# Side-chain edits in a minibinder against a cupin domain

The target was a cupin type-2 domain-containing protein, and the sequence used may represent only one domain of it. The site lay near its N-terminus, where a proline-rich loop leads into a short helix and then a strand.

Target sequence: MPDRPIAIRAADAPPRARPSNYPLDLLAKIGARDKHPLGDLFGLRNFGVNLTRLPPGTASALRHAHLLQDEFVFVLEGTPTLVTDAGETALGPGMCAGFPAGSGDAHHLVNRSASEVVYLEIGDRTRGDAVDYPDDDLMVRPDTEGRPRYLRKDGTPL

Starting binder, a 65-residue minibinder: MTPREEYALVKAELKKVIIEIVEFYNAIGFAALKNHNKDEKAEYYRLEGLYEMYVSRLEELKPLL

On the target, the loop presented Pro14, Pro15, Arg16, Ala17, Arg18 and Pro19. The helix contributed Leu24, Asp25, Leu27, Ala28 and Lys29, and the strand Asp34. The binder met this surface with two helices joined by a loop.

Each candidate carried edits to the reference, meaning the best binder up to that point, and was compared with it. All structures and changes in binding were computed, and none was confirmed by measurement.

## Around target Asp34 and Lys29

After K11Y, the binder showed a predicted gain in affinity over the starting design. Lys11, in the binder's first helix, had rested on target Pro15 and hydrogen-bonded to the Arg16 backbone. Tyr11 gave up that bond but kept Pro15, and it both lay against target Asp34 and hydrogen-bonded to it. Binder Lys15, already salt-bridged to Asp34, also settled against that residue. The ring probably supplied the reach and surface to span Pro15 and Asp34, with its hydroxyl suiting the carboxylate. This candidate became the reference.

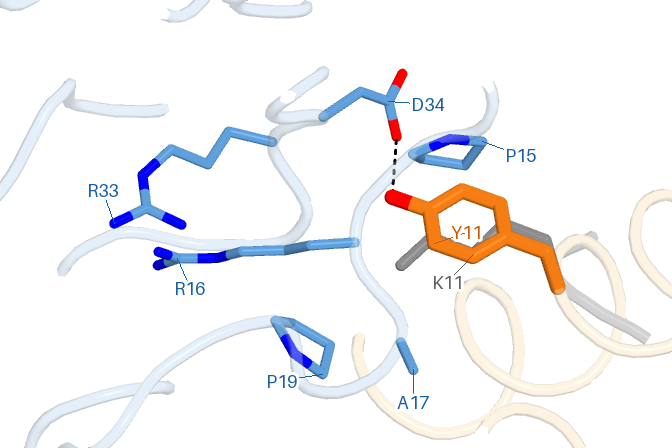
K11Y near target Pro15, Arg16 and Asp34, with the old side chain in gray, the new one in orange and target residues in blue. Each close-up shows one of several predicted models, with close polar atoms joined by dashes; some don't hold up in repeat predictions, and the text doesn't count them.

The binder was altered by Y11E + K15E. Its predicted grip loosened greatly, and no reliable pose was obtained. Both edited residues had been partners of target Asp34, so replacing them with carboxylates plausibly turned attraction into repulsion, although their separate effects were unresolved.

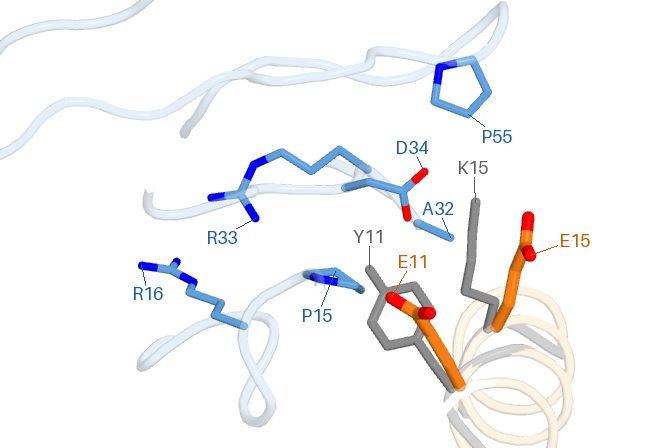
Y11E + K15E overlaid on the reference pose, near target Pro15, Arg33 and Asp34.

Under Y11V, modelled affinity went down. Val11 still touched target Pro15 but had no contact with Asp34, while binder Ile18 picked up target Gly31. A short nonpolar side chain apparently served only the proline side of this position.

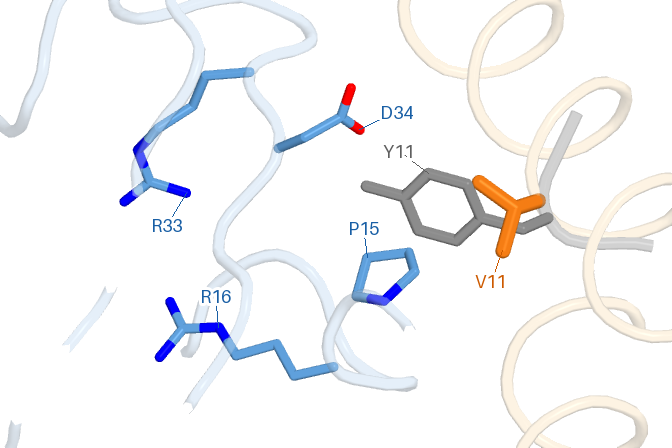
Y11V with target Pro15, Arg16, Arg33 and Asp34.

Predicted affinity for the F30Y variant stayed about the same. In the binder's loop, Phe30 had lain against target Asp25 and Lys29, and Tyr30 added Ala28 to these. The new hydroxyl made no hydrogen bond to the target, which may explain why it brought no clear benefit. The reference kept Phe30.

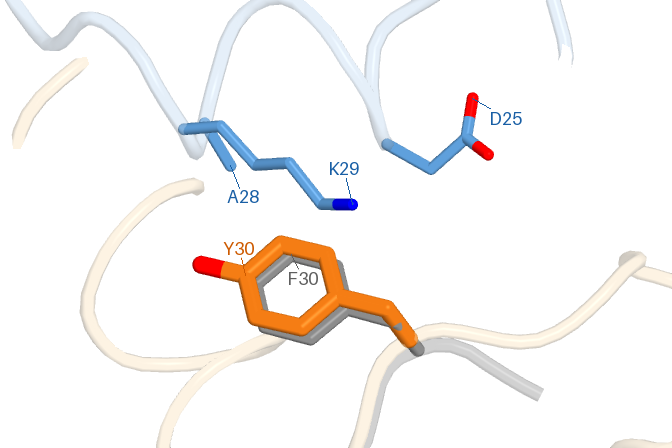
F30Y beside target Asp25, Ala28 and Lys29.

When Y11D was tried, binding dropped sharply in the model. Asp11 retained target Pro15 but lost the hydrogen bond to Asp34 and placed a like charge near it. Binder Glu59 also left target Ala17. The loss exceeded that with valine, suggesting that repulsion added to the cost of removing tyrosine.

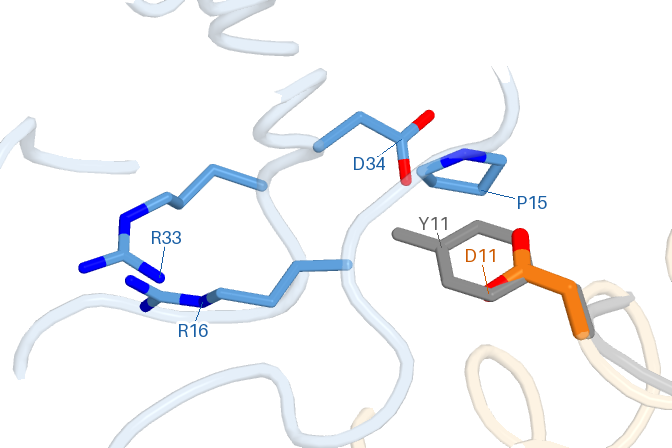
Y11D with target Pro15, Arg16, Arg33 and Asp34.

## The target's short helix and Pro14

With Y11W + Y25L, the complex was predicted to weaken greatly. Trp11 covered target Pro15, Pro19 and Asp34, but without the hydrogen bond. Further along the binder's first helix, Tyr25 had spanned target Leu24, Asp25 and Ala28, whereas Leu25 reached only Asp25. Binder Tyr44 also lost Leu24 and Phe30 lost Asp25, although Tyr7 gained contact with target Ala17. Either the missing bond or the thinner cover over the target helix could have been responsible.

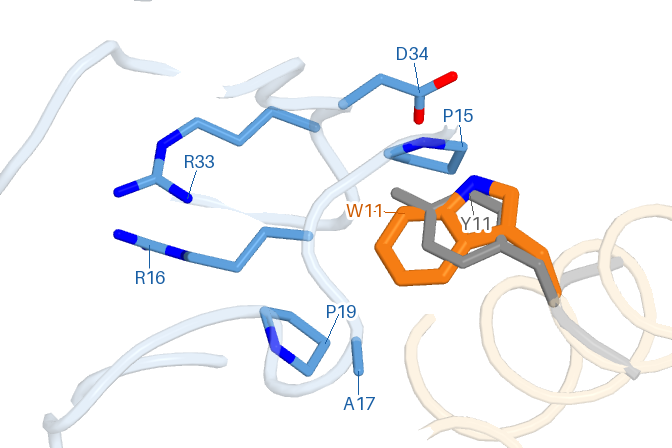
Y11W with target Pro15, Pro19 and Asp34.

After Y25W + L65M, the binder showed a computed loss in affinity relative to the reference. Trp25 kept target Asp25 and Ala28 but no longer met Leu24. At the binder's C-terminus, Met65 touched target Pro14 as leucine had. Uncovering the hydrophobic Leu24 was a plausible cause, though neither edit was examined alone.

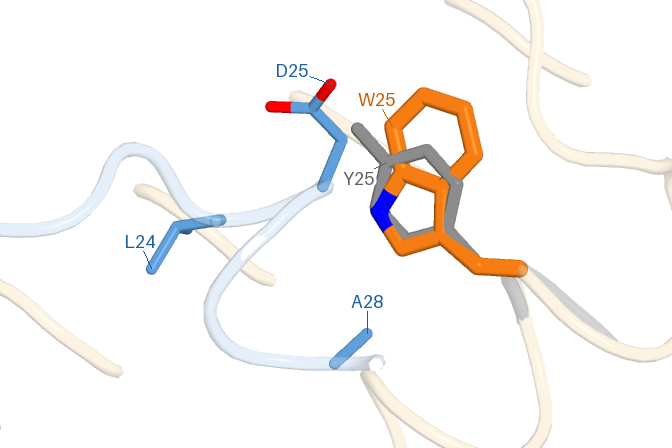
Y25W against target Leu24, Asp25 and Ala28.

The binder was altered by L65I, and its predicted grip remained much as it was. Ile65 preserved the contact with target Pro14, and binder Tyr7 additionally leaned on Ala17. The proline appeared to accept either aliphatic shape, and the edit was not carried forward.

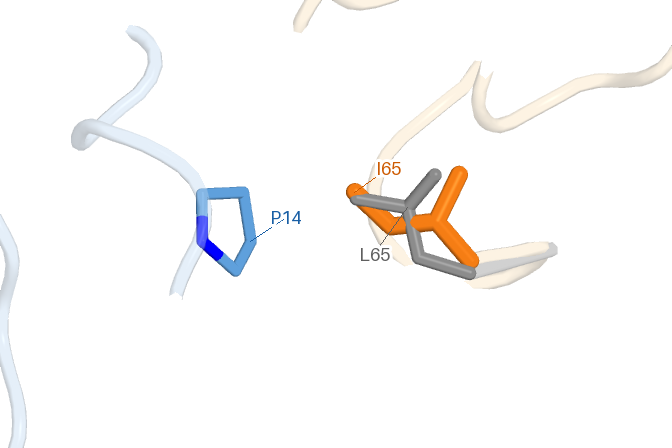
L65I beside target Pro14.

Under I21K + L65V, modelled affinity went down steeply, and the binder could not be placed with confidence. Ile21, in the binder's first helix, had rested on target Leu24, and Leu65 on Pro14. A charge against Leu24 seemed the likelier problem, given that position 65 had tolerated isoleucine, but a contribution from valine could not be excluded.

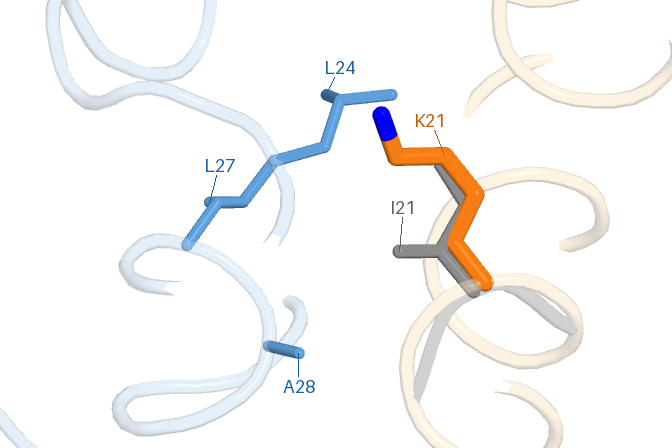
I21K overlaid on the reference pose, near target Leu24, Leu27 and Ala28.

Predicted affinity for the Y11M + V22N variant fell far below the reference, again without a dependable pose. Methionine lacked the hydroxyl with which Tyr11 had engaged target Asp34. Asparagine put a polar amide where binder Val22 had made a nonpolar contact with target Ala28. Either change may have contributed.

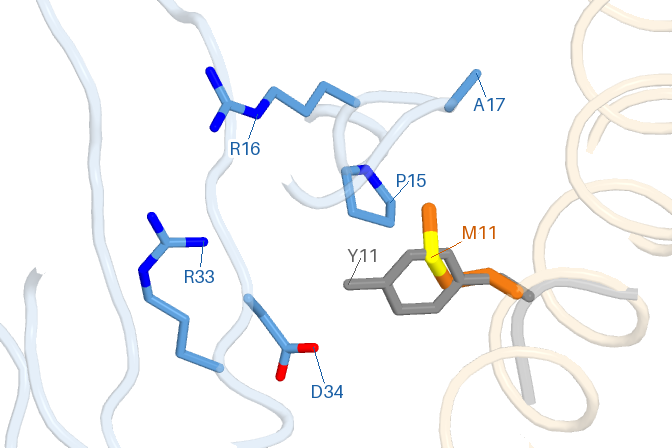
Y11M overlaid on the reference pose, near target Pro15, Arg16 and Asp34.

## The rim of the interface

When R4S was tried, binding held roughly steady in the model. Arg4, near the binder's N-terminus, had hydrogen-bonded to the backbone of target Asp12, whereas Ser4 made no persistent contact. Such a peripheral bond probably competes with water and contributes little. The reference kept Arg4.

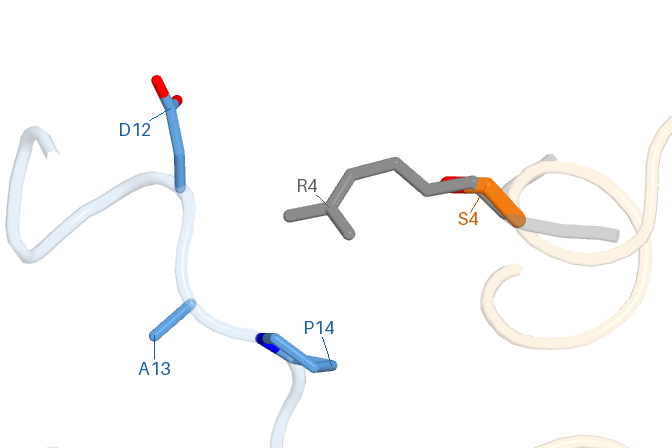
R4S near target Asp12, Ala13 and Pro14.

With L58N, the complex was predicted to remain about as stable as before. Asn58, in the binder's second helix, touched target Ala17 as leucine had. Binder Tyr7 also came against Ala17, and Tyr51 gained a hydrogen bond to the target's Ser20 backbone. Position 58 appeared not to require a hydrophobic residue, but the edit was not retained.

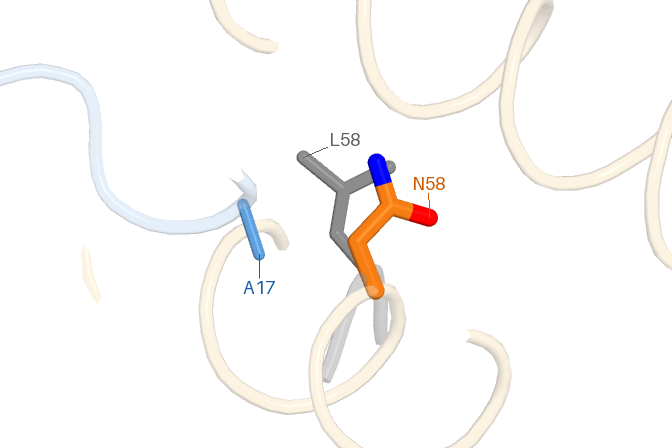
L58N beside target Ala17.

After F30Y + E48N, the binder showed approximate parity with the reference in predicted affinity. Tyr30 kept target Lys29 and exchanged Asp25 for Ala28. Asn48, in the binder's second helix, lay against target Leu24 as glutamate had. Because F30Y alone was also neutral, the charge at position 48 seemed unimportant. Neither edit was kept.

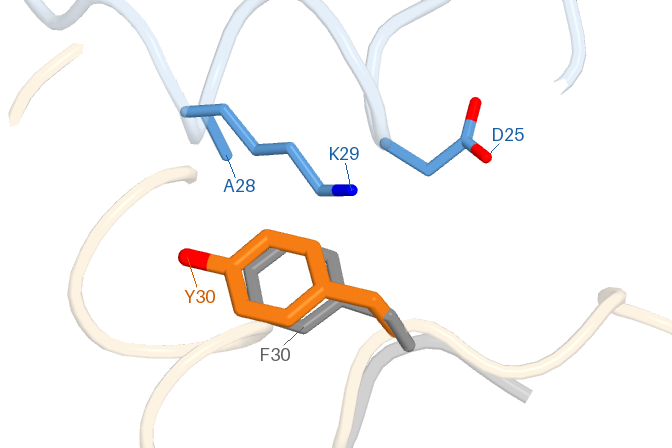
F30Y with target Asp25, Ala28 and Lys29.

## The proline-rich loop and its flanks

The binder was altered by Y7Q + I18E, both in its first helix. Its modelled grip loosened greatly. Tyr7 had covered target Pro14 and Pro15 and hydrogen-bonded to the backbone of Pro15 and Ala17, while Gln7 only grazed Pro14. Ile18 had contacted target Pro19 and Ala32. Glu18 kept Ala32, reached Leu27 and formed a salt bridge with Arg18, but left Pro19.

Binder Leu14 and Tyr51 lost Pro19 as well, and Arg4 lost its bond to target Asp12. New contacts arose from binder Lys15, Ile21 and Val55 to the target's Arg33 backbone, Ala28 and Ser20, respectively. These gains and the salt bridge apparently could not offset the uncovering of the prolines.

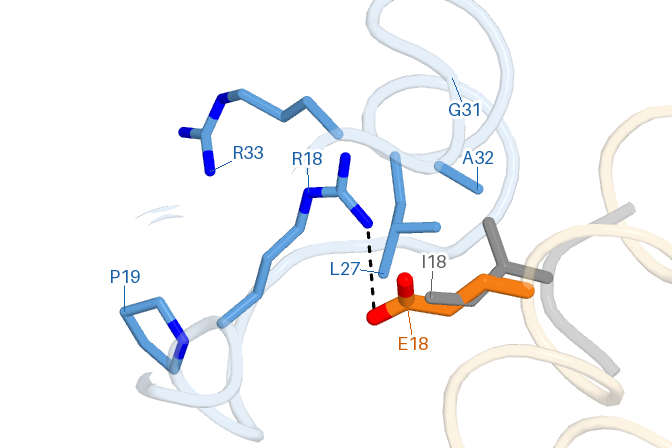
I18E among target Arg18, Pro19, Leu27 and Ala32.

Under Y7W + I21W, computed affinity went down sharply, and no trustworthy pose emerged. Tryptophan may have disturbed the backbone hydrogen bonds that binder Tyr7 made to the target loop, or crowded target Leu24 where Ile21 had fitted. Without a pose, these explanations remained tentative.

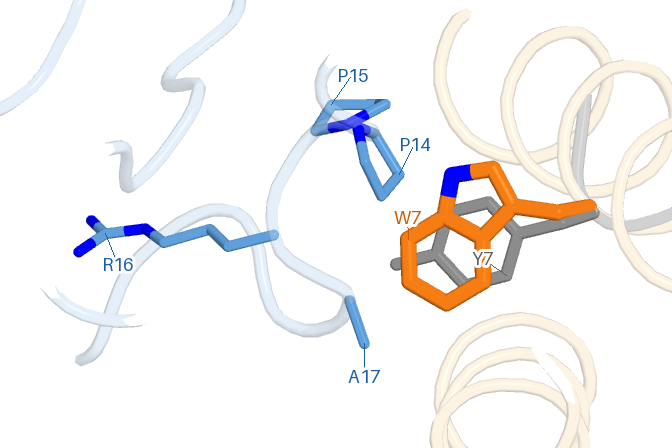
Y7W overlaid on the reference pose, near target Pro14, Pro15, Arg16 and Ala17.

Predicted affinity for the K15V variant went down. Lys15, in the binder's first helix, had lain against target Asp34 and formed a salt bridge with it, whereas Val15 only brushed Ala32 and Asp34. Binder Phe30 lost target Asp25, and Tyr7 gained Ala17. This single edit suggested that a long, positively charged side chain mattered opposite Asp34.

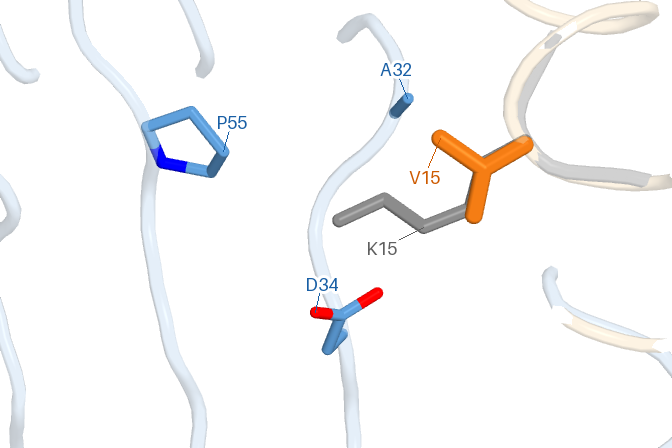
K15V near target Ala32 and Asp34.

When A31K + K62M was tried, binding rose in the model. Neither original residue had made a lasting contact with the target. Lys31, in the binder's loop, lightly touched target Asp25, and Met62, in the second helix, skimmed Pro14, Pro15 and Ala17. Meanwhile binder Phe30 lost Asp25 and Glu59 lost Ala17. A positive charge near an aspartate and a nonpolar chain near prolines were chemically reasonable, but such faint contacts did not fully explain the gain or assign it to either edit. This candidate became the reference.

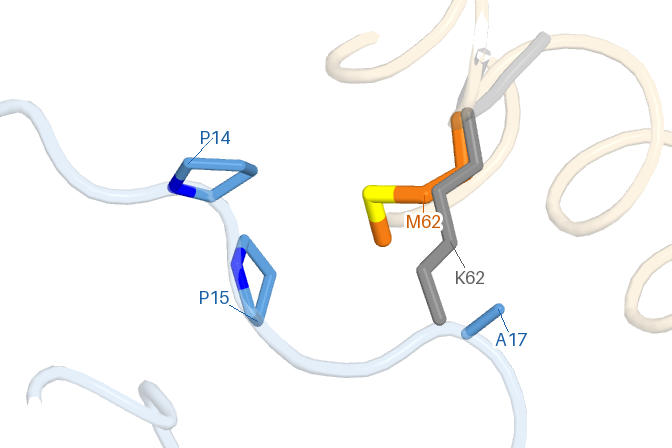
K62M near target Pro14, Pro15 and Ala17.

With Y11K + I21W, the complex was predicted to weaken greatly. Lys11 kept target Pro15 and hydrogen-bonded to the backbone of Arg16 and Ala17, but abandoned Asp34, against which binder Lys15 also ceased to rest. Trp21 contacted target Leu24 and Ala28 and hydrogen-bonded to the Leu24 backbone, while binder Tyr25 lost Leu24. Reverting position 11 probably undid the earlier gain, and the bulky indole may have added to the loss by displacing Tyr25.

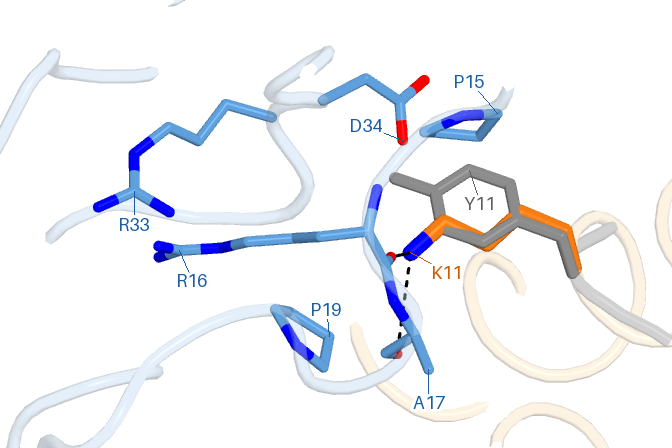
Y11K with target Pro15, Arg16, Ala17 and Asp34.

## The interface as a whole

The best design carried K11Y + A31K + K62M. It was predicted to bind far better than the starting design, and its interface was modelled with confidence.

Final binder sequence: MTPREEYALVYAELKKVIIEIVEFYNAIGFKALKNHNKDEKAEYYRLEGLYEMYVSRLEELMPLL

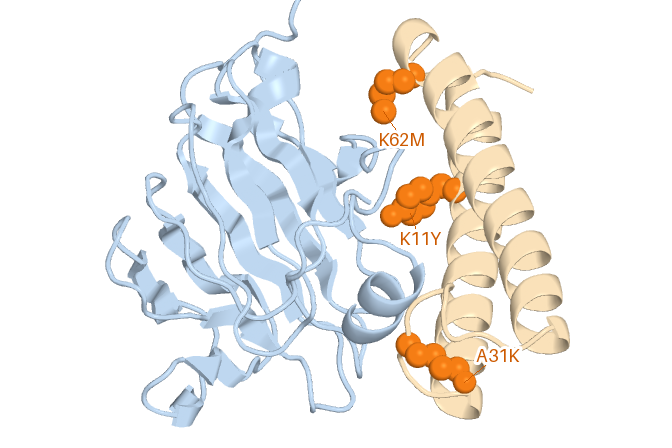
The whole final complex, with the target in pale blue, the binder in pale orange and side chains that differ from the start as orange spheres.

The predictions favored most clearly a pair of binder residues facing target Asp34: tyrosine at 11, spanning from Pro15 to make a hydrogen bond, and lysine at 15, forming a salt bridge. Valine at either position was unfavorable, and an acid at 11 more so.

They also favored nonpolar cover for the target's prolines and short helix, although this evidence came from paired edits. Binder Tyr7 covered Pro14 and Pro15 while bonding to the loop backbone, and Leu14, Ile18 and Tyr51 surrounded Pro19. Binder Ile21, Val22 and Tyr25 met target Leu24 and Ala28. Binder Glu52 and Glu59 formed salt bridges with target Arg18 in the final model, but were never varied. Lys31 and Met62 were favored together, while positions 4, 30, 48, 58 and 65 tolerated modest changes.

The candidates predicted to fare worst placed negative charge near target Asp34, put polar or charged groups at binder positions 7, 18, 21 or 22, or introduced tryptophan at 7, 11 or 21. Overall, the predictions favored well-fitted nonpolar and aromatic side chains across the center of the site, with a hydrogen-bond donor and a positive charge directed at Asp34.